Side-chain changes in a minibinder against an ABC transporter ATP-binding protein

The target is an ABC transporter ATP-binding protein from Bdellovibrionota.

Target sequence: MLKAKHIYKSFSRNQSHQGKDKIEENKIEILKDLNLEVSVGQTIAILGQSGSGKSTFLSTMSGIDELDEGLIEFNGVELSNLTQDEMTKFRGKNIGIIFQQFHLLSHLTALENVSLPMEIQGSQAKEAKNKALELLSAVGLEDRVDHFPSQLSGGEKQRVAIARSLILDPPLLLADEPSGSLDEDTGQNIMDLIFSLASKRGSTLVLVTHNQELAKRCEKVYLLEHGQLRDVTEEQVMRV

Starting binder sequence: QRERRERSFEERLAALQRRIAALRRQLRRAERRGDRARAKRVRAELLSTLFFYYYIQDWYDMFRNSFFR

Computed backbone of the complex, before any changes:
Amino acid sequence: MLKAKHIYKSFSRNQSHQGKDKIEENKIEILKDLNLEVSVGQTIAILGQSGSGKSTFLSTMSGIDELDEGLIEFNGVELSNLTQDEMTKFRGKNIGIIFQQFHLLSHLTALENVSLPMEIQGSQAKEAKNKALELLSAVGLEDRVDHFPSQLSGGEKQRVAIARSLILDPPLLLADEPSGSLDEDTGQNIMDLIFSLASKRGSTLVLVTHNQELAKRCEKVYLLEHGQLRDVTEEQVMRV
Amino acid sequence: QRERRERSFEERLAALQRRIAALRRQLRRAERRGDRARAKRVRAELLSTLFFYYYIQDWYDMFRNSFFR
């Protein structure tokens, strides 16, 4: 279960070297008293347009970026109580992230990309490789395990990224526009795969998207607007 | 194998740093011109790029430390 309470986060414009009397004007509030509660096994959508704060939402919920104010609790653990080293290990074990741009490491094979997070957490290379092979099979890439990202289609790259996000059996999956750089048919197949894997594993899924039809596939839909979330699950036409 | 993984992390991080610098320049230009719509779009892309940069930096830091335990 993820609980976010009274979250504030701003963006600093420049290292201001001009008039110092404008220091307060150098910050742009991105999240403004944002609140969210996510239950175990729930699927939720965060619906928002470009510039609505979706990336800031993801970076704060994953603990990559520090809050200005507020509190995030993940399965009873208050994230602000963790040191940076503790947070990095906690995130790696508990939060799988699927990015729009895949972000595979270009000099690593599909197998090496998938196994890497488990090896980084201290697992033996053989154990991580075996689990990575199972996941690559589960995403339909058993015949591509030794391919480098340059040899894979966009859909195949995203299947590798999905497998990578699952290697540590994380209770939370964050998906950032996971079909956004794919053609419509390929993107649909990727979304079907993500929902299927989340359902089979009982995973909690937080989908961040601008696509209303994808958002409607989740149990709850929240509109991200003016730095806050509003539950729009029952609205027939969602305003983005 | 370690050298290949280190090279892959370093190349990715360097590419992200170059992209971040470019986006910061574009943002400054848009702000000086008063182009609020463009500034909003560039800021969104910059924040998205920073999110991934810090995420991969965390991985690289852990990767390096895993060989000194």

All structures and binding changes described here are computed predictions, not experimental observations.

The first trial combines F51L and W59D and ranks lower than the starting design. The binder's Phe51 lies against target Leu58, Ser59, Ile64 and Phe99, and its Trp59 against Leu116, Pro117 and Arg164. The variant has no reliable pose. Shrinking one aromatic side chain or charging the other could each weaken this largely nonpolar packing.

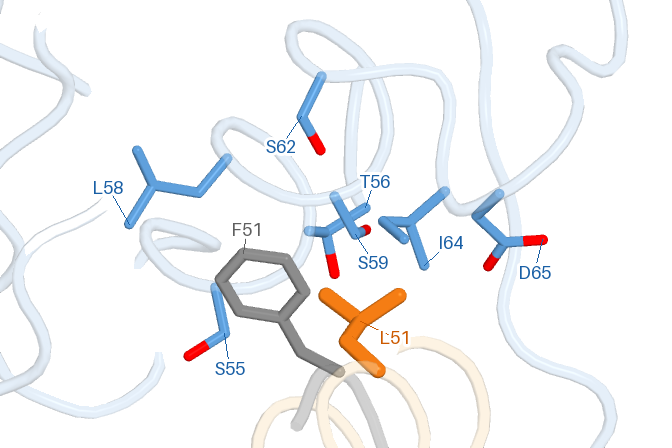
F51L overlaid on the earlier pose near target Leu58, Ser59 and Ile64, with the old side chain gray, the new one orange and target residues blue. Only one of the repeated predictions is pictured each time, with dashes for its possible hydrogen bonds; the description keeps to bonds found in a majority of the models.

The second trial, E11D with Y55N, gives a large predicted loss. Binder Glu11 hydrogen-bonds to and rests against target His107, while binder Tyr55 covers Ile64, Ile97 and Phe99. Both replacements are shorter and may fall short of these partners, but the variant's position is too uncertain to tell.

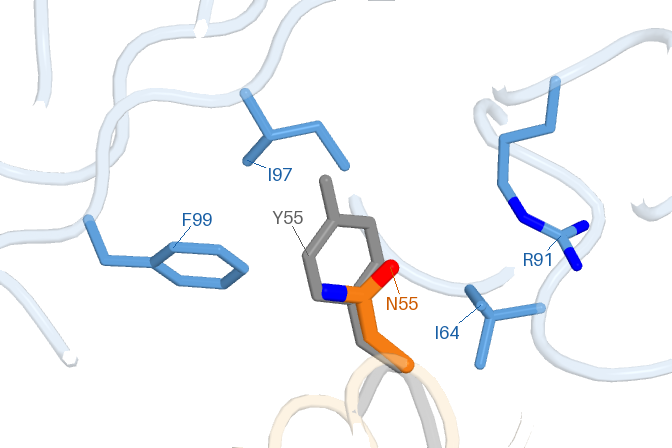
Y55N overlaid on the earlier pose near target Ile64, Ile97 and Phe99.

D58L, the third trial, ranks far lower and cannot be placed with confidence. The binder's Asp58 forms a salt bridge with target Arg91 and a hydrogen bond with Thr88. Leucine is similar in size but can make neither, which suggests that the carboxylate is what matters.

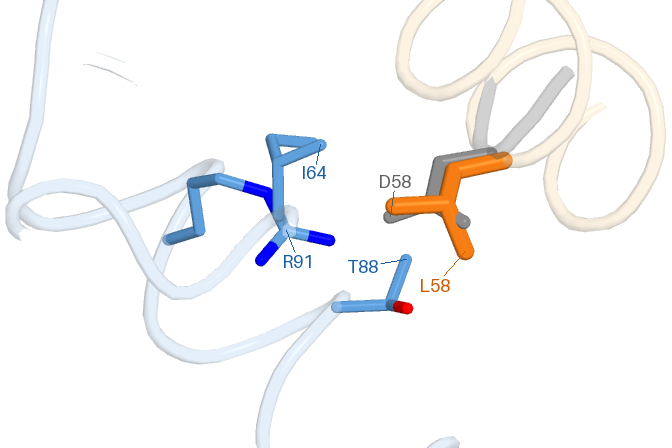
D58L overlaid on the earlier pose near target Thr88 and Arg91.

In the fourth trial, L46V leaves predicted binding about unchanged. Valine touches target Phe11 as leucine does, so a smaller aliphatic group seems sufficient. Elsewhere, binder Arg5 picks up target Leu116, while binder Trp59 leaves Leu116 and Arg164. The starting design remains the incumbent.

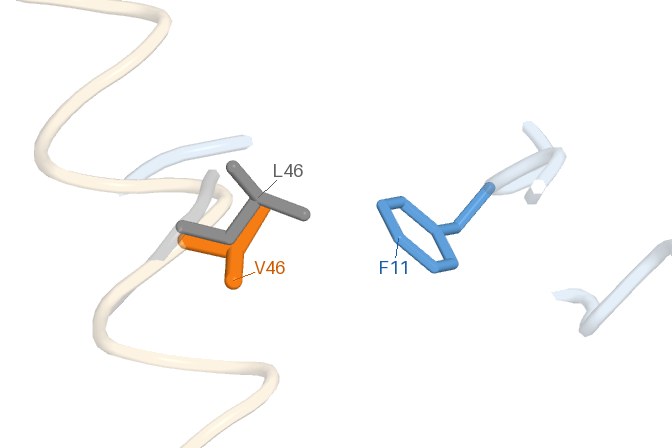
L46V beside target Phe11.

The fifth trial, L46W, is predicted to impair binding greatly. No dependable pose emerges, but since leucine and valine both fit against target Phe11, the likely explanation is a lack of room for the indole.

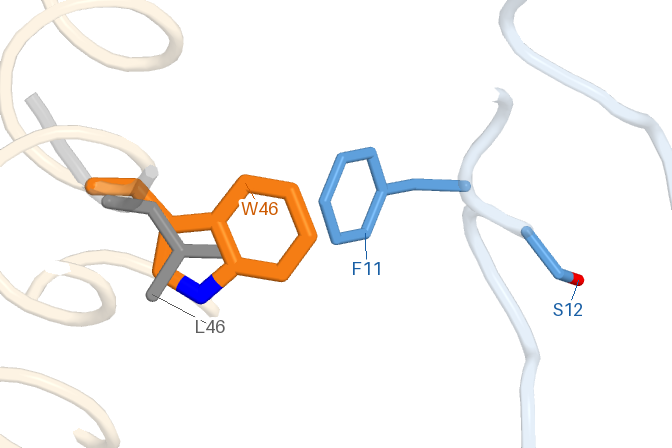
L46W beside target Phe11 and Ser12.

The sixth trial pairs L27F with M62L and ranks higher, becoming the incumbent. Binder Phe27 keeps the contact with target Phe11, now ring against ring. Binder Leu62 retains methionine's contacts with target Thr88 and Ile120 and exchanges Gln121 for Lys89, while binder Arg43 also reaches Ile30. Either the aromatic pairing or the less flexible leucine could account for the gain.

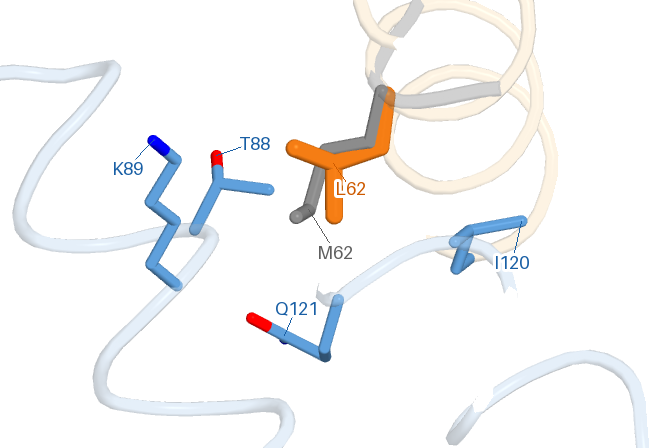
M62L among target Thr88, Lys89, Ile120 and Gln121.

E11P and R43Q, in the seventh trial, bring a large predicted loss and an unresolved pose. Proline cannot reproduce binder Glu11's hydrogen bond to target His107 and may distort the first helix. Glutamine is shorter than the binder's Arg43, which stretches across target Phe11, Ile28 and Ile30. Their effects cannot be separated.

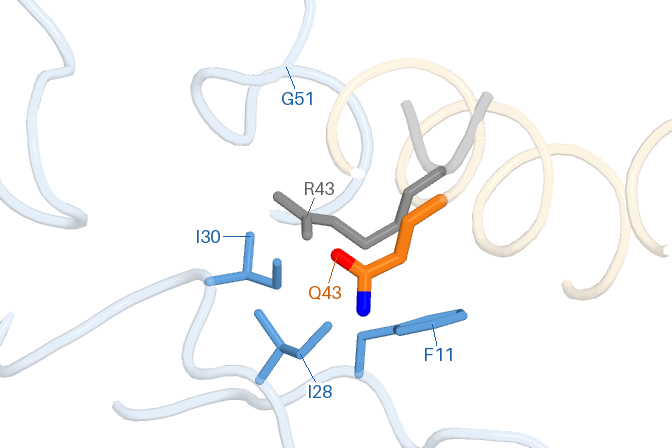
R43Q overlaid on the earlier pose near target Phe11, Ile28 and Ile30.

The eighth trial, L62W, ranks lower. Tryptophan keeps target Thr88 and Ile120 and trades Lys89 for Gly92 and Gln121, but the binder's Trp59 loses its contact with Ile120. The larger ring may be crowding that neighbor, so a medium-sized side chain appears to suit position 62 better.

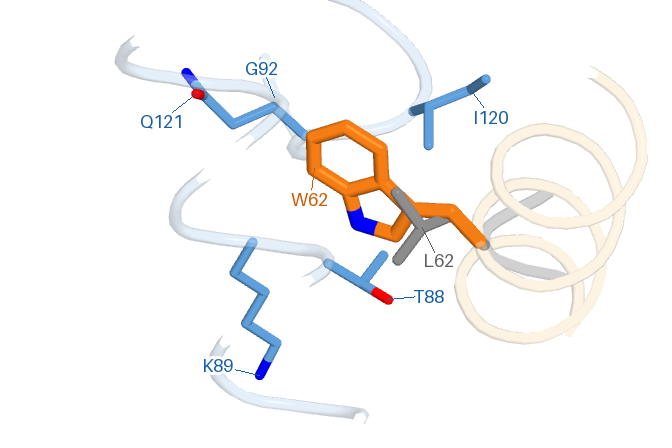
L62W among target Thr88, Gly92, Ile120 and Gln121.

L47Q, the ninth trial, is predicted to improve binding and is carried forward. The incumbent's Leu47 contacts only target Phe11. Glutamine preserves that packing and adds a hydrogen bond to target Thr56, plausibly benefiting from a site where an aromatic ring and a hydroxyl lie close together.

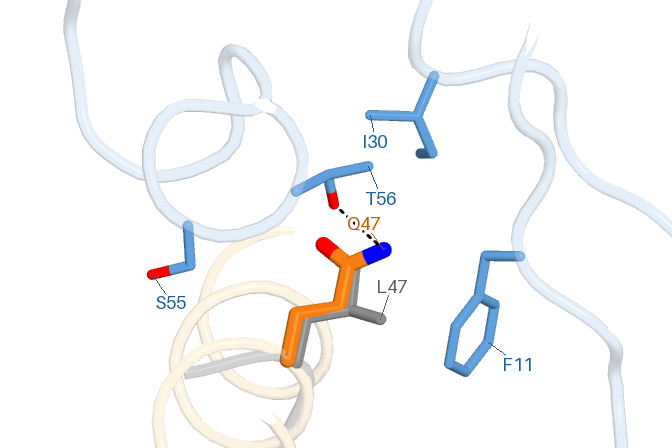
L47Q near target Phe11 and Thr56.

With R24H, the tenth trial ranks far lower, and no trustworthy pose is obtained. The binder's Arg24 only grazes target Ser12 and Asn14, so its contacts do not explain a loss of this size.

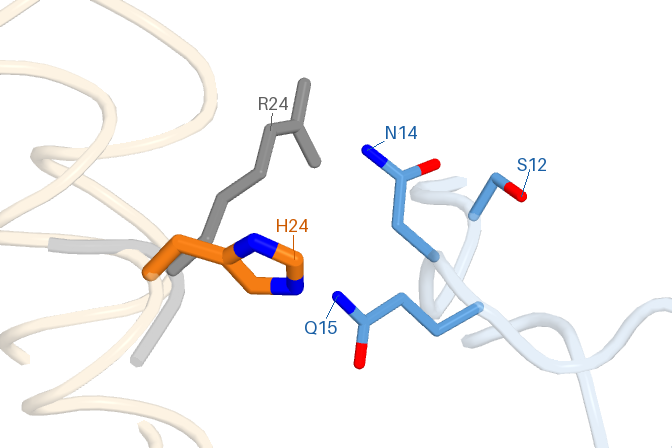
R24H overlaid on the earlier pose near target Ser12 and Asn14.

The eleventh trial, F63I, produces a predicted loss. Isoleucine still meets target Ile120, and binder Phe27 and Trp59 even gain contacts with target Arg13 and Leu116, respectively. The contacts offer no clear cause, although a β-branched residue is less favorable in a helix and presents less surface than phenylalanine.

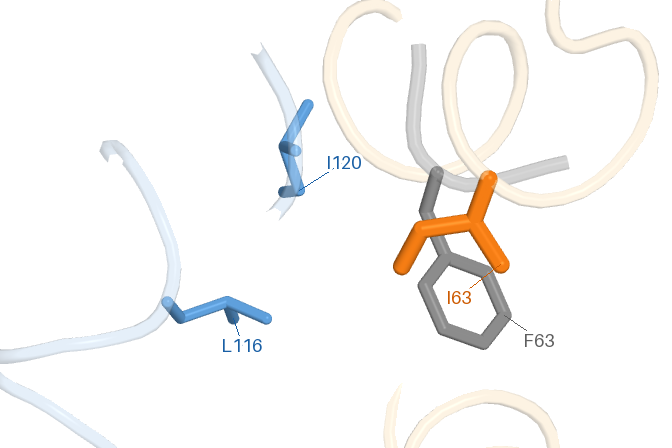
F63I near target Leu116 and Ile120.

F27W is predicted to impair binding in the twelfth trial. Tryptophan extends from target Phe11 to Arg13 and Ile28, and binder Leu50 also reaches Phe11. However, binder Arg43 loses target Ile30 and binder Arg5 loses Leu116. The indole may gain its wider footprint by disturbing the fit elsewhere.

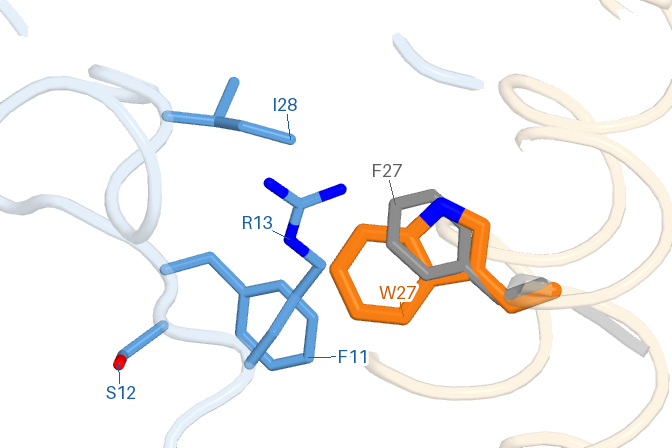
F27W near target Phe11, Arg13 and Ile28.

In the thirteenth trial, Q47N ranks about level with the incumbent, so glutamine stays. Asparagine keeps both the packing against target Phe11 and the hydrogen bond to Thr56, and binder Phe52 additionally touches target Gln101. The amide seems more important than the exact length of the side chain.

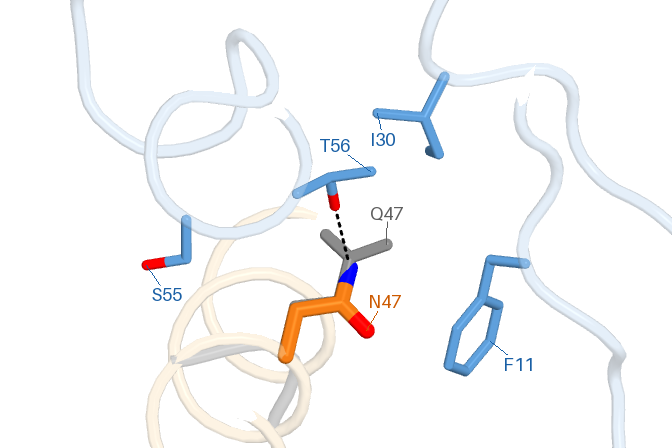
Q47N near target Phe11 and Thr56.

The fourteenth trial, F52A, yields a predicted gain and becomes the incumbent. Alanine still contacts target Phe99 and His103, suggesting that the helix lies close enough here for a methyl group to suffice, and that the ring may have been a hindrance. Elsewhere, binder Glu31 gains target Arg13 and binder Leu62 loses Ile120.

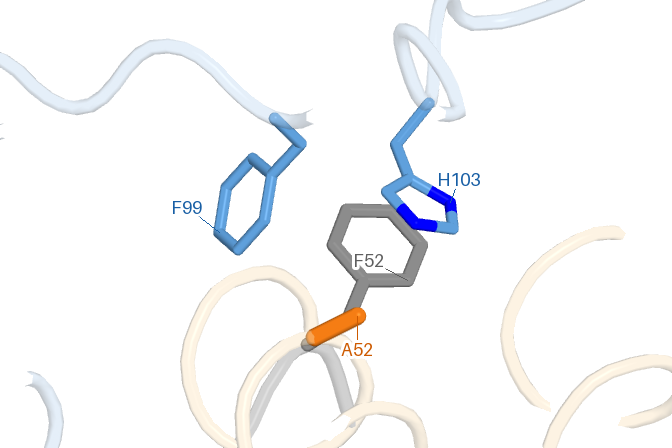
F52A beside target Phe99 and His103.

R12K with F63T, the fifteenth trial, ranks far lower and lacks a credible pose. The incumbent's Arg12 hydrogen-bonds to the backbone of target Leu104, a geometry that lysine may not reproduce. Threonine sets a small polar group against target Ile120. The earlier loss with isoleucine makes position 63 a plausible contributor, without clearing R12K.

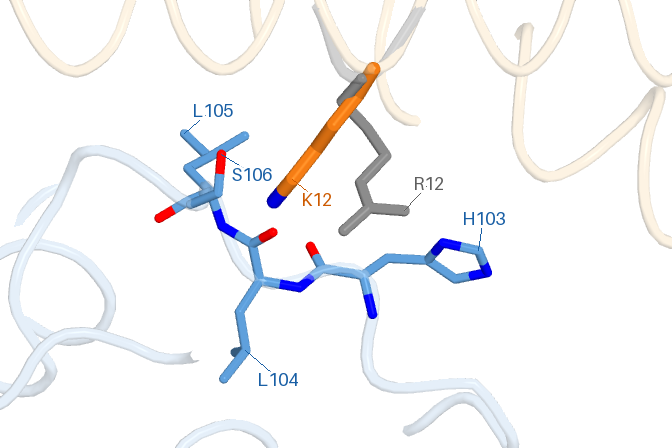
R12K overlaid on the earlier pose near target His103 and Leu104.

The sixteenth trial joins A44G and Y55T, with little predicted change, and the incumbent stands. Binder position 44 only brushes target Ser50 and Gly51, and as glycine also Ser55. Binder Thr55 keeps target Phe99 but gives up Ile64 and Ile97, while binder Trp59 loses Gly92 and Pro117. New contacts may compensate: binder Arg41 makes a backbone hydrogen bond with target Ser50, binder Ser48 bonds to Asp176, and binder Ile56 meets His103. Tyrosine is thus replaceable, at least alongside A44G.

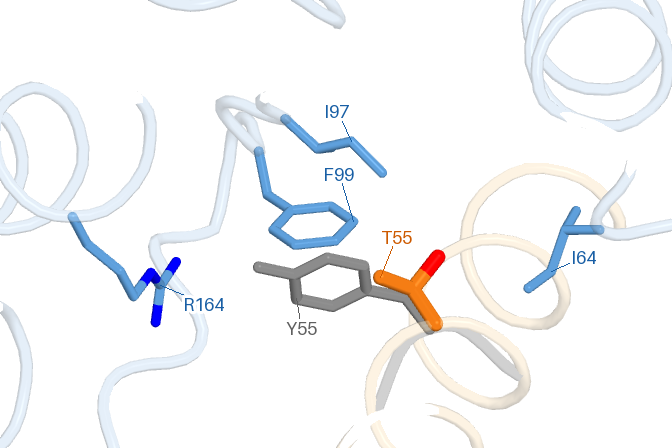
Y55T near target Ile64, Ile97 and Phe99.

In the seventeenth trial, R4Q and Q47V are predicted to impair binding severely. Binder Gln4 keeps arginine's hydrogen bond to the backbone of target His107 but loses the salt bridge to Glu112. Binder Val47 touches target Phe11, Ser55 and Thr56 but cannot hydrogen-bond through its side chain. Either missing polar interaction, or both, could be responsible.

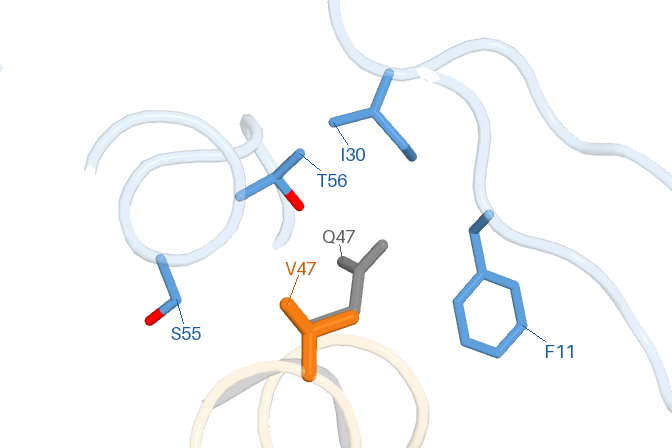
Q47V near target Phe11, Ser55 and Thr56.

The best design is the product of the fourteenth trial. It carries L27F, L47Q, F52A and M62L, ranks far higher than the start, and has a confidently predicted interface.

Final binder sequence: QRERRERSFEERLAALQRRIAALRRQFRRAERRGDRARAKRVRAELQSTLFAYYYIQDWYDLFRNSFFR

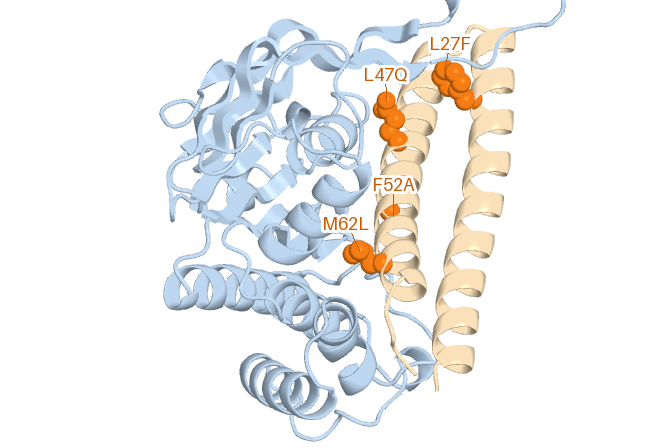
The final complex, with the target pale blue, the binder pale orange and the side chains that differ from the start as orange spheres.

Against this target, the predictions favor nonpolar packing of limited bulk, supported by specific polar interactions. Around target Phe11, they favor phenylalanine at binder position 27, leucine or valine at 46, and an amide at 47 that can reach Thr56. Near target Phe99, alanine is preferred to phenylalanine at binder position 52, and position 55 shows some tolerance. Farther along the second helix, the binder's Asp58 is favored opposite target Arg91 and Thr88, Leu62 against Thr88 and Lys89, and Phe63 against Ile120.

The binder's Phe51, Trp59 and Arg43 supply broad packing, while its Arg4, Glu11 and Arg12 engage target Glu112, His107 and Leu104. These appear worth keeping, although each is changed only in combination, and so does binder Arg24, for reasons that remain unclear. The predictions disfavor tryptophan at binder positions 27, 46 and 62, β-branched residues at 63, and a nonpolar replacement for the acid at 58.